# Replacements in a nanobody against a MarR regulator

The target is a MarR-family DNA-binding transcriptional regulator from Pseudomonadota.

Target sequence: MAPVRMKDQLAYLIASLNRQLENDLEERLRPGGVPIEQFRILEVLDASEPAPMGEIASQSLIEPPTLTKIVDKMVSEGLVYRAPDPNDRRRVLIVTAPAGKALFKRLRGVSTAQEQRIVELLESERAAELRNLLRELLQ

Starting nanobody, numbered sequentially along the chain: EVQLVESGGGLVQAGGSLRLFCAASGFTNSSYLSAWLRQAPGKRREWVALIMANGETDYADSVKDRFTISRDNAKNTVSLQMNSLKPEDTAIYFCARLIGSNKALWGQGTQVTVSS

Co-folded model of the target and the binder:
Amino acid sequence: MAPVRMKDQLAYLIASLNRQLENDLEERLRPGGVPIEQFRILEVLDASEPAPMGEIASQSLIEPPTLTKIVDKMVSEGLVYRAPDPNDRRRVLIVTAPAGKALFKRLRGVSTAQEQRIVELLESERAAELRNLLRELLQ
Amino acid sequence: EVQLVESGGGLVQAGGSLRLFCAASGFTNSSYLSAWLRQAPGKRREWVALIMANGETDYADSVKDRFTISRDNAKNTVSLQMNSLKPEDTAIYFCARLIGSNKALWGQGTQVTVSS
């Protein structure tokens, strides 16, 4: 029995699709001058109340050393700031500054538009099926 | 080692005013974010006021227009002016200051009690 070719393996297909989706998102973010990583961080913060770095790293899928550098740059640009965590004196939270909220409000439709295009391509029932299969694999 | 010391707490009647102070020993640079937080009996600790490195401020909705955070770089202090105090402002008030990207210093807290 011959093994599955590398290009036909599910892992390769998923990685290739992710690359295509990220490139699409980067193209749509380019007119605003916003790197995809900054957009992801703003997305995470909009969905969550102010969050510690570990939570942001987990949800944004950005490695912690890289995330620290990106957050430092966003702080210098006035998009986010650090603040003491009321619930854990040893932690610091990342908070979206007013400029970061305004930027994200302008850009929030980019990811939902990408989701809509995927649903249009696959049609609703098949998109829902794919979503369930991906969730099953992520367990 | 840097230490934060709060002062100015006490008992005050509703409608009154208090001014809290937070002194930082060992700092020569006051460009870090500083904050006042409070914890009322049986409640979680919450931010009250923030003053950022660039001087911008932010306040909890419950204290806007009544409380003012300010910084005195010459004395290396941060203060909280609290006006029109209400019984629900009764809490232990803490000052905190960032001293790095991942670290904050905290004072021990000062009690504010507002009687009706």
């Amino acid at each position: 029995m011959a093994p599955v070719r590398m290009k036909d393996q599910l892992a390769y297909l998923i990685a290739s699709l992710n690359r295509q989706l990220e490139n699409d998102l980067e193209e749509r973010l380019r007119p605003g001058g916003v790197p995809i990583e900054q957009f992801r961080i703003l997305e995470v913060l909009d969905a969550s109340e102010p969050a510690p770095m570990g939570e942001i790293a987990s949800q944004s899928l950005i490695e912690p050393p890289t995330l620290t550098k990106i957050v430092d740059k966003m702080v210098s640009e006035g998009l986010v700031y650090r603040a003491p965590d009321p619930n854990d004196r040893r932690r610091v939270l990342i908070v979206t500054a007013p400029a970061g909220k305004a930027l994200f409000k302008r850009l929030r439709g980019v990811s939902t538009a990408q989701e809509q295009r995927i649903v249009e391509l696959l049609e609703s029932e098949r998109a829902a099926e794919l979503r369930n299969l991906l969730r099953e694999l992520l367990q | 080692e840097v230490q934060l010391v709060e002062s100015g707490g006490g008992l005050v009647q509703a409608g009154g005013s208090l001014r809290l102070f937070c002194a930082a020993s060992g700092f020569t640079n006051s460009s870090y974010l500083s904050a006042w937080l409070r914890q009322a009996p049986g409640k979680r600790r919450e931010w009250v006021a923030l003053i950022m490195a660039n001087g911008e401020t932010d306040y909890a909705d419950s204290v806007k227009d009544r409380f003012t955070i300010s910084r005195d770089n010459a004395k290396n202090t941060v203060s909280l002016q609290m006006n029109s105090l209400k019984p629900e402002d009764t809490a232990i008030y803490f000052c905190a200051r960032l001293i790095g990207s991942n670290k904050a210093l905290w004072g021990q807290g000062t009690q504010v009690t507002v009687s009706s």

Every structure and change in binding here comes from computation, not experiment.

1. Binder Leu50 (CDR2) packs against target Tyr81, while Ser101 (CDR3) rests on target Arg82 and hydrogen-bonds to it through the binder's backbone. Are Leu50 to Gln and Ser101 to Asp favourable or unfavourable for binding? Prediction: unfavourable, so the starting sequence remains the working design. Gln50 adds a hydrogen bond to Tyr81, but Asp101 lies near target Asp72, and binder Trp47 loses contact with target Ala83, Pro84 and Pro86. Charge repulsion and lost packing may outweigh the new bond.

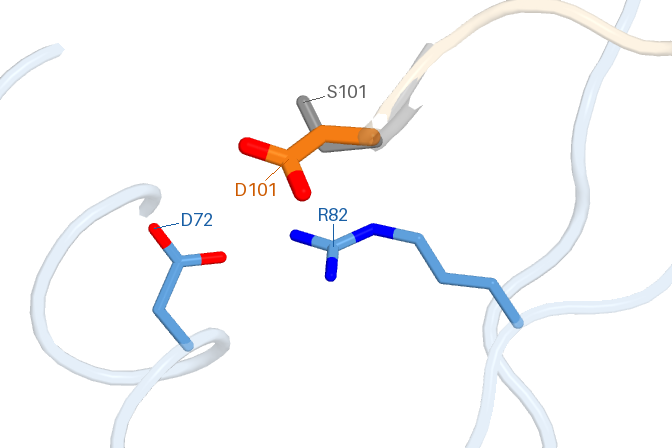
Ser101 to Asp beside target Asp72 and Arg82, with the old side chain gray, the new one orange and target residues blue. The close-ups each come from a single predicted structure, whose polar contacts are dashed; the text counts only contacts that most of the models share.

2. Binder Ala35 (CDR1) touches target Pro84, and Ser101 meets target Arg82. Is binding impaired by Ala35 to Thr with Ser101 to Asn? Prediction: yes, severely. No reliable pose emerges, so contacts cannot explain the loss. A branched threonine may crowd the proline, though either replacement could be responsible.

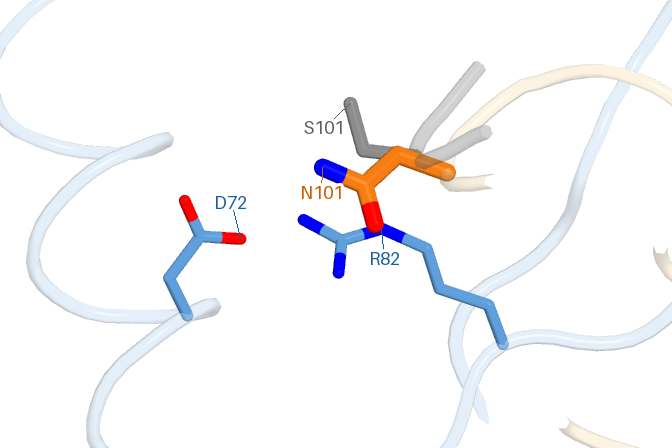
Ser101 to Asn, with target Asp72 and Arg82.

3. Binder Met52 (CDR2) lies against target Tyr81, and Ala96, at the base of CDR3, against target Pro84. Could Met52 to Phe with Ala96 to Tyr give a tighter hold? Prediction: no, a far looser one. The candidate has no dependable placement. Rigid rings may not fit where a flexible chain and a methyl group sit.

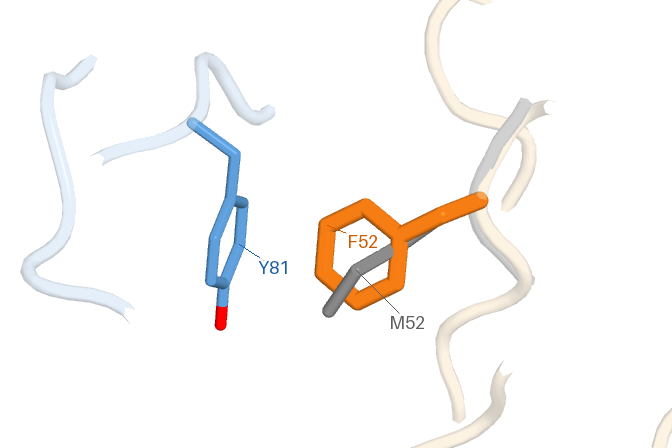
Met52 to Phe, laid onto the earlier design's pose, with target Tyr81.

4. Binder Leu50 packs against target Tyr81, which Asp58 (CDR2) only grazes. Leu98 (CDR3) covers target Arg82, Ala83, Pro84 and Val92. Would Leu50 to Phe, Asp58 to Ala and Leu98 to Phe hurt binding? Prediction: yes, badly. The pose is uncertain, leaving the cause open. Phenylalanine preserves leucine's hydrophobic character, but its flat ring needs a differently shaped space.

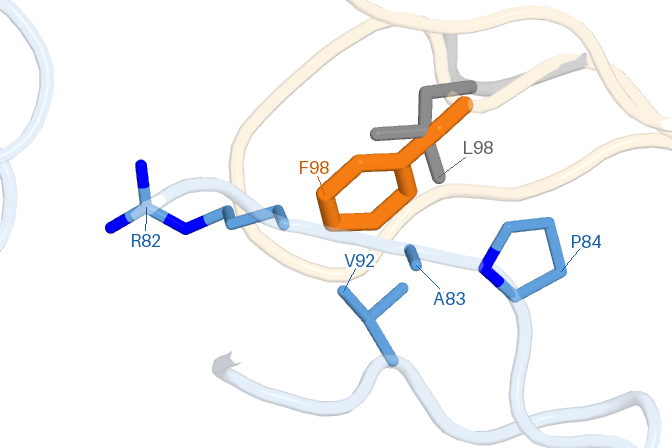
Leu98 to Phe, laid onto the earlier design's pose, with target Arg82, Ala83, Pro84 and Val92.

5. Binder Leu33 (CDR1) and Leu50 both contact target Tyr81, and Leu98 spans target Arg82 to Pro84 and Val92. What affinity change is expected from Leu33 to Ile, Leu50 to Val and Leu98 to Asp? Prediction: a decrease. Ile33 and Val50 still reach Tyr81, but Asp98 merely brushes Arg82 and Val92, and binder Ser101 lets go of Arg82. The short carboxylate probably covers this patch poorly, and gains elsewhere, including a hydrogen bond from binder Asp58 to Tyr81, do not compensate.

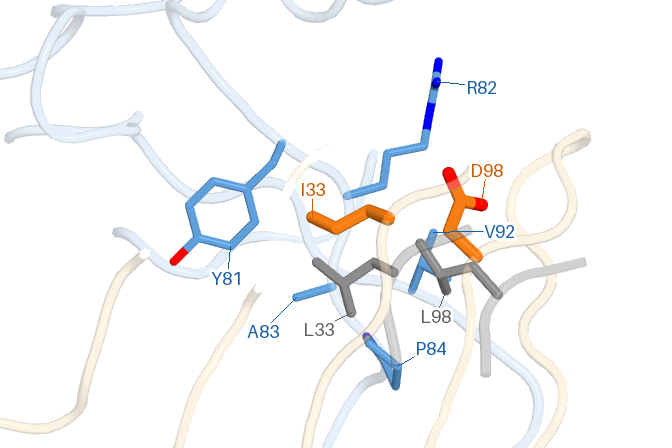
Leu98 to Asp and Leu33 to Ile, with target Tyr81 through Pro84 and Val92.

6. In CDR3, Ala96 and Leu98 share target Pro84, while Leu98 and Ser101 share target Arg82. Is the effect of Ala96 to His, Leu98 to Phe and Ser101 to Gly on affinity positive, negative or null? Prediction: strongly negative. No convincing complex results. Two added rings could crowd Pro84, and glycine could loosen the loop.

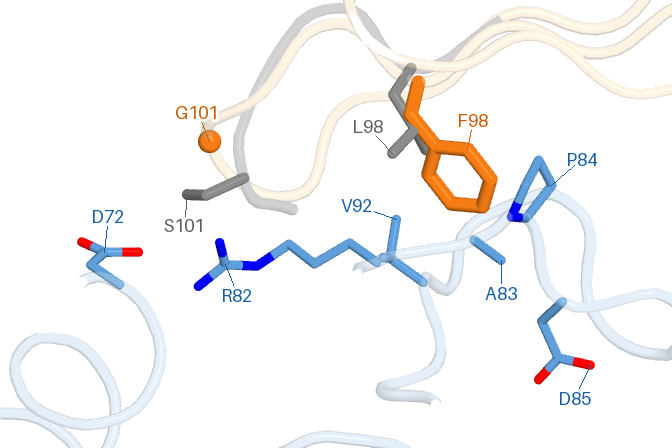
Leu98 to Phe and Ser101 to Gly, laid onto the earlier design's pose, with target Arg82, Pro84 and Val92.

7. Also in CDR3, Asn102 skims target Arg90 and Val92, and Ala104 touches target Pro84. Are Asn102 to Asp and Ala104 to Leu favourable or unfavourable for binding? Prediction: favourable, and this candidate becomes the working design. Leu104 reaches target Pro84, Arg90, Arg91 and Val92, whereas Asp102 hardly touches the target. Binder Asp58 gains a hydrogen bond to target Tyr81, though Leu98 leaves Pro84 and Ser101 loses its backbone bond. Leucine probably fills space that alanine leaves empty, but the two replacements are not tested separately.

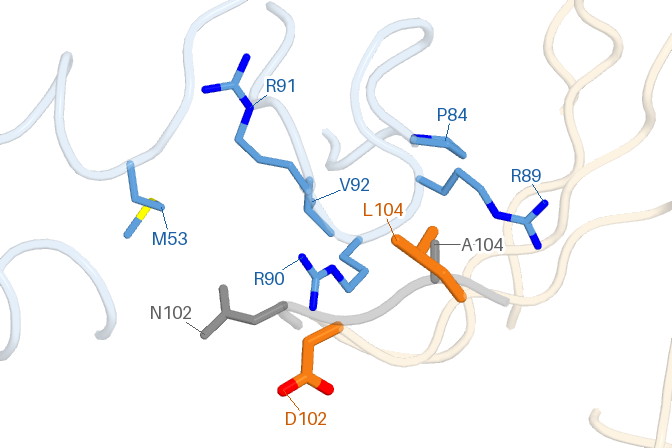
Ala104 to Leu and Asn102 to Asp, with target Pro84 and Arg89 through Val92.

8. Binder Leu33 sits against target Tyr81, and Ser101 against target Arg82. Is binding impaired by Leu33 to Met with Ser101 to Phe? Prediction: yes. Met33 shifts to target Ala83 and Pro84, while Phe101 stays on Arg82. Binder Leu98 loses Ala83 and Leu104 loses target Val92, suggesting that the new side chains disturb their neighbours' packing.

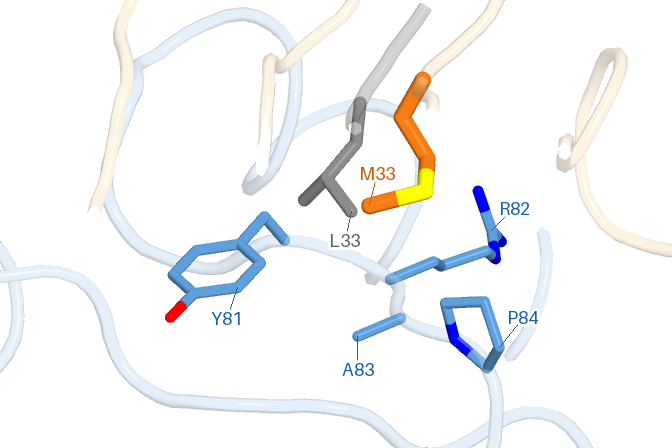
Leu33 to Met, with target Tyr81 through Pro84.

9. Binder Ala35 contacts target Pro84, and Ser101 contacts target Arg82. Could Ala35 to Ile with Ser101 to Ile tighten the hold? Prediction: no, it loosens. Both isoleucines keep those partners, but framework Trp47 loses target Pro50, Ala83 and its hydrogen bond to the Pro84 backbone. Added bulk may shift the binder without gaining any new partner.

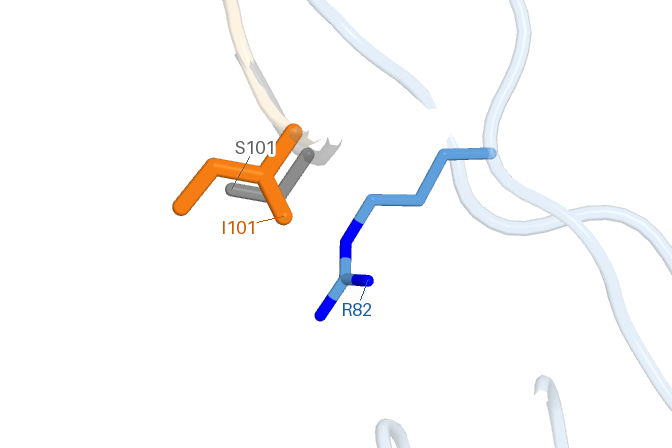
Ser101 to Ile, with target Arg82.

10. Binder Met52 leans on target Tyr81, and Leu98 on target Arg82, Ala83 and Val92. Would Met52 to Trp with Leu98 to Asp hurt binding? Prediction: yes, greatly. The binder finds no trustworthy pose. Both a ring at 52 and aspartate at 98 appear in earlier weaker candidates, so neither can be singled out.

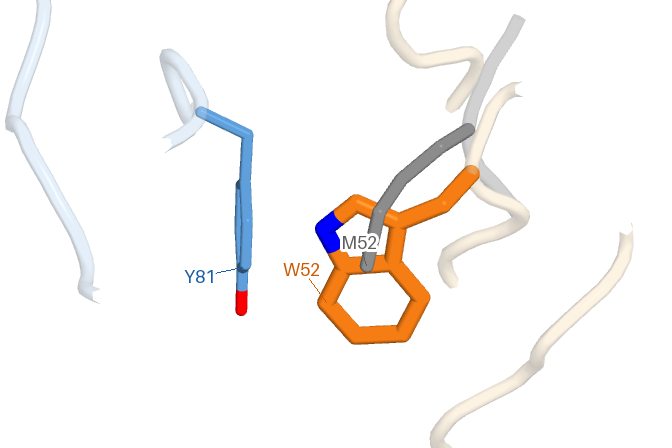
Met52 to Trp, with target Tyr81.

11. Binder Ser101 touches target Arg82, and Leu104 lies among target Pro84, Arg90, Arg91 and Val92. What affinity change is expected from Ser101 to Thr with Leu104 to Trp? Prediction: a large decrease. The placement is too uncertain to read contacts from. Tryptophan's double ring may exceed the space, although threonine could contribute.

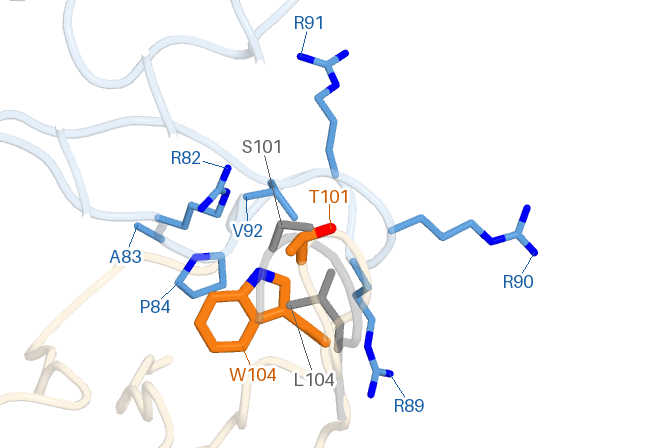
Leu104 to Trp and Ser101 to Thr, with target Arg82, Pro84 and Arg89 through Val92.

12. With those same contacts at binder positions 101 and 104, is the effect of Ser101 to Gly with Leu104 to Asn on affinity positive, negative or null? Prediction: negative. Gly101 bonds through its backbone to target Arg82, and Asn104 bonds to the backbone of target Arg91. However, the packing at both positions disappears, and binder Trp106 leaves target Pro84. Two hydrogen bonds apparently cannot repay the lost nonpolar contact.

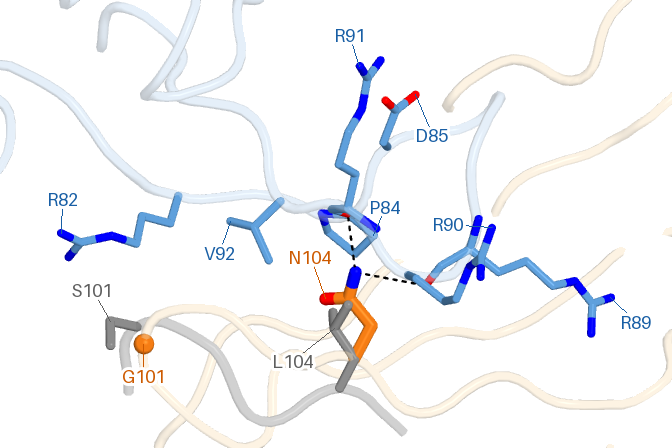
Leu104 to Asn and Ser101 to Gly, with target Arg82, Pro84, Arg91 and Val92.

13. Binder Met52 meets target Tyr81, and Leu104 covers target Pro84 and Arg90 to Val92. Are Met52 to Tyr and Leu104 to Tyr favourable or unfavourable for binding? Prediction: very unfavourable. As in the other candidates with a ring at 52, no credible pose appears. That position may be responsible, or the hydroxyl at 104 may be costly to bury.

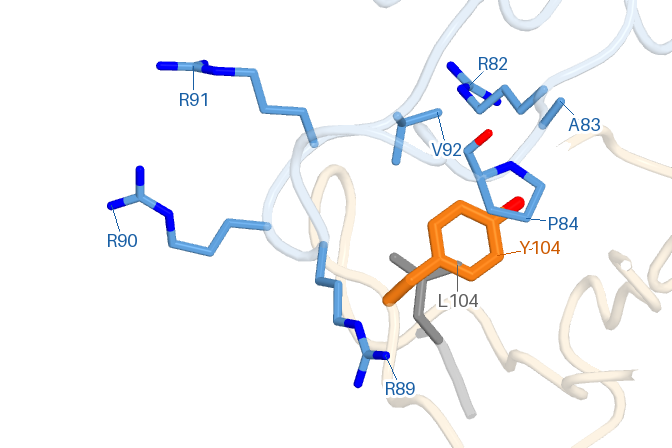
Leu104 to Tyr, with target Arg82, Pro84 and Arg89 through Val92.

14. Binder Leu50 packs against target Tyr81, Glu56 (CDR2) grazes target Pro98, and Ser101 rests on target Arg82. Is binding impaired by Leu50 to Trp, Glu56 to Arg and Ser101 to Ile? Prediction: yes, heavily. Trp50 packs and hydrogen-bonds with Tyr81, Ile101 keeps Arg82, and Arg56 finds no lasting partner. Binder Trp47 loses target Leu93 and Leu98 loses target Ala83, perhaps through crowding, but these changes hardly explain so large a drop.

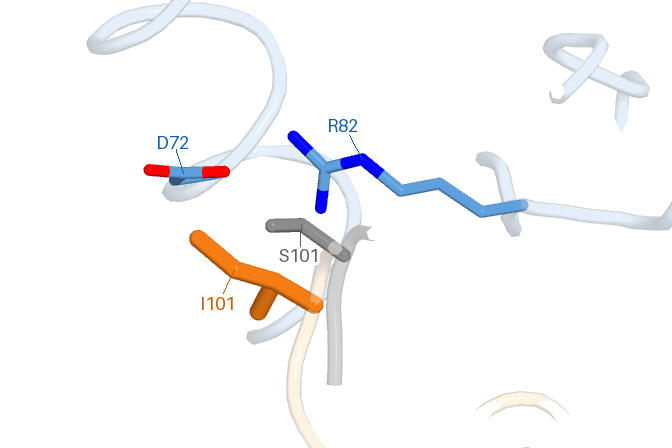
Ser101 to Ile, with target Asp72 and Arg82.

15. Binder Ala96 touches target Pro84, Leu98 touches target Arg82, Ala83 and Val92, and Ser101 shares Arg82. Could Ala96 to Tyr, Leu98 to Tyr and Ser101 to Asp give a tighter hold? Prediction: no, a much looser one. Without a reliable pose, the cause is conjecture: two rings may crowd CDR3, and the aspartate may again approach target Asp72.

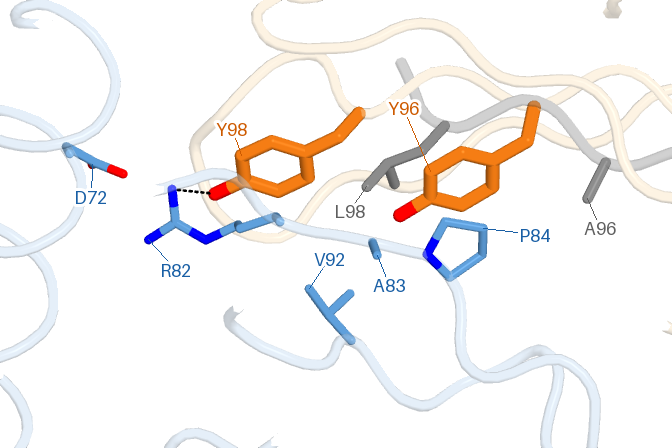
Leu98 to Tyr and Ala96 to Tyr, with target Asp72, Arg82 through Pro84 and Val92.

16. Binder Leu33 packs against target Tyr81, Asp58 hydrogen-bonds to it, and Leu98 covers target Arg82, Ala83 and Val92. Would Leu33 to Asp, Asp58 to Trp and Leu98 to Gln hurt binding? Prediction: yes, by a wide margin. Asp33 bonds to the Arg82 backbone, but Trp58 scarcely reaches Tyr81 and Gln98 loses Ala83. Binder Trp47, Ser101 and Leu104 also shed contacts. Losing the Tyr81 bond along with this packing plausibly accounts for the decline.

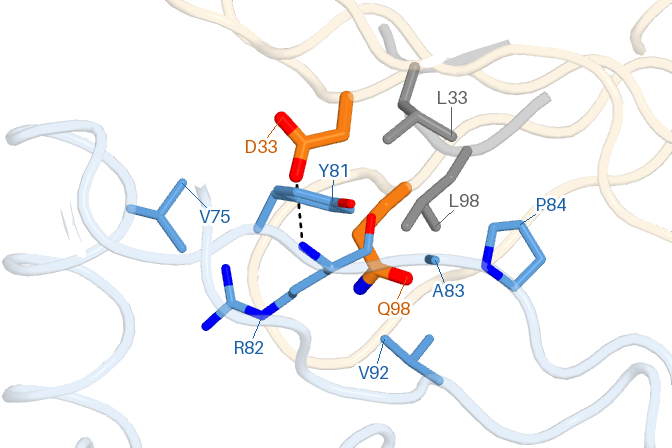
Leu98 to Gln and Leu33 to Asp, with target Tyr81 through Pro84 and Val92.

17. Binder Leu33 and Leu50 both meet target Tyr81, and Leu104 contacts target Pro84 and Arg90 to Val92. What affinity change is expected from Leu33 to Asp, Leu50 to His and Leu104 to Phe? Prediction: an increase, making this the working design. Phe104 lies across target Arg82, Ala83, Pro84 and Val92, His50 packs against Tyr81 and Ala83, and Asp33 makes only glancing contact. Binder Leu37, Met52 and Asp58 gain packing. Trp47 loses the same contacts as in candidate 9, so that loss need not be decisive. The two rings probably suit this surface, though no replacement is isolated.

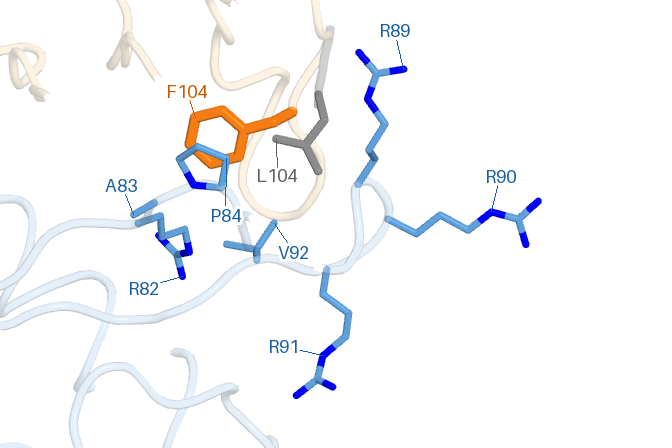
Leu104 to Phe, with target Arg82 through Pro84 and Arg89 through Val92.

18. Binder Leu98 now packs only against target Arg82, and Lys103 (CDR3) brushes target Val92. Is the effect of Leu98 to Lys with Lys103 to Thr on affinity positive, negative or null? Prediction: roughly null, and the working design stands. Both positions keep their contacts, and binder Asp102 gains a salt bridge to Arg82. Lysine's hydrocarbon stem may stand in for leucine, while its charge near Arg82 may offset the bridge.

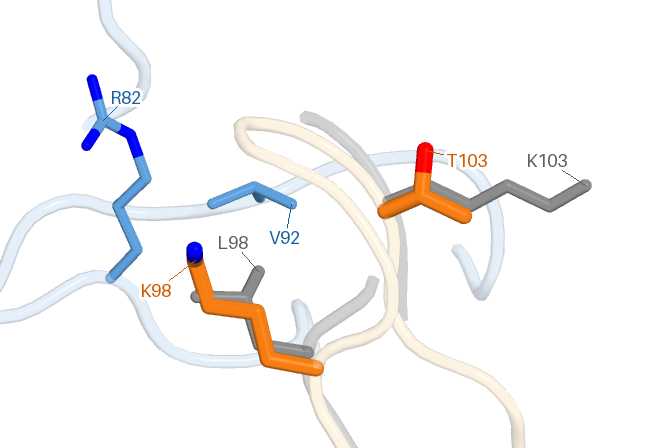
Leu98 to Lys and Lys103 to Thr, with target Arg82 and Val92.

The best design overall is candidate 17, predicted to bind far better than the start, with moderate confidence in its interface. It carries Leu33 to Asp, Leu50 to His, Asn102 to Asp and Ala104 to Phe, the last by way of leucine.

Final sequence: EVQLVESGGGLVQAGGSLRLFCAASGFTNSSYDSAWLRQAPGKRREWVAHIMANGETDYADSVKDRFTISRDNAKNTVSLQMNSLKPEDTAIYFCARLIGSDKFLWGQGTQVTVSS

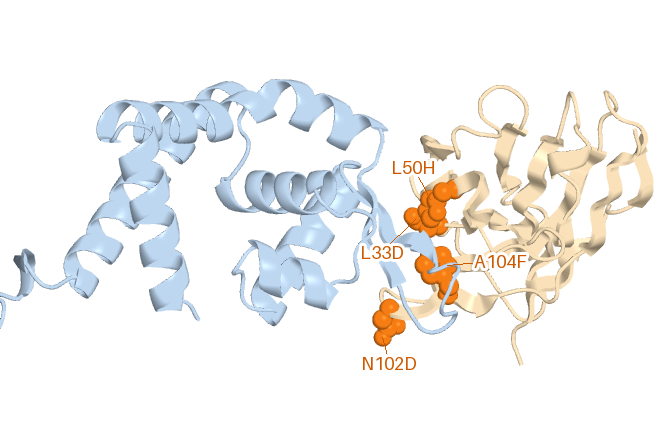
The final complex, with the target pale blue, the binder pale orange and side chains that differ from the start as orange spheres.

The predictions favour a binder that covers the target strand from Tyr81 to Pro84, together with neighbouring Val92. At binder position 104 they prefer a sizeable nonpolar side chain, leucine or phenylalanine. Around target Tyr81 they favour a compact histidine at 50, a flexible methionine at 52 and a hydrogen-bonding aspartate at 58. Target Pro84 suits small alanines at binder 35 and 96, supported by framework Leu37 and Trp106. Target Arg82 suits serine at binder 101 and a long aliphatic portion at 98, from leucine or lysine.

The predictions disfavour rings at binder 52, 96 and 98, branched residues at 35, aspartate at 98 or 101, and tryptophan, tyrosine or asparagine at 104. Because every candidate combines replacements, these preferences are inferences, but they generally favour close packing over extra bulk or an added hydrogen bond.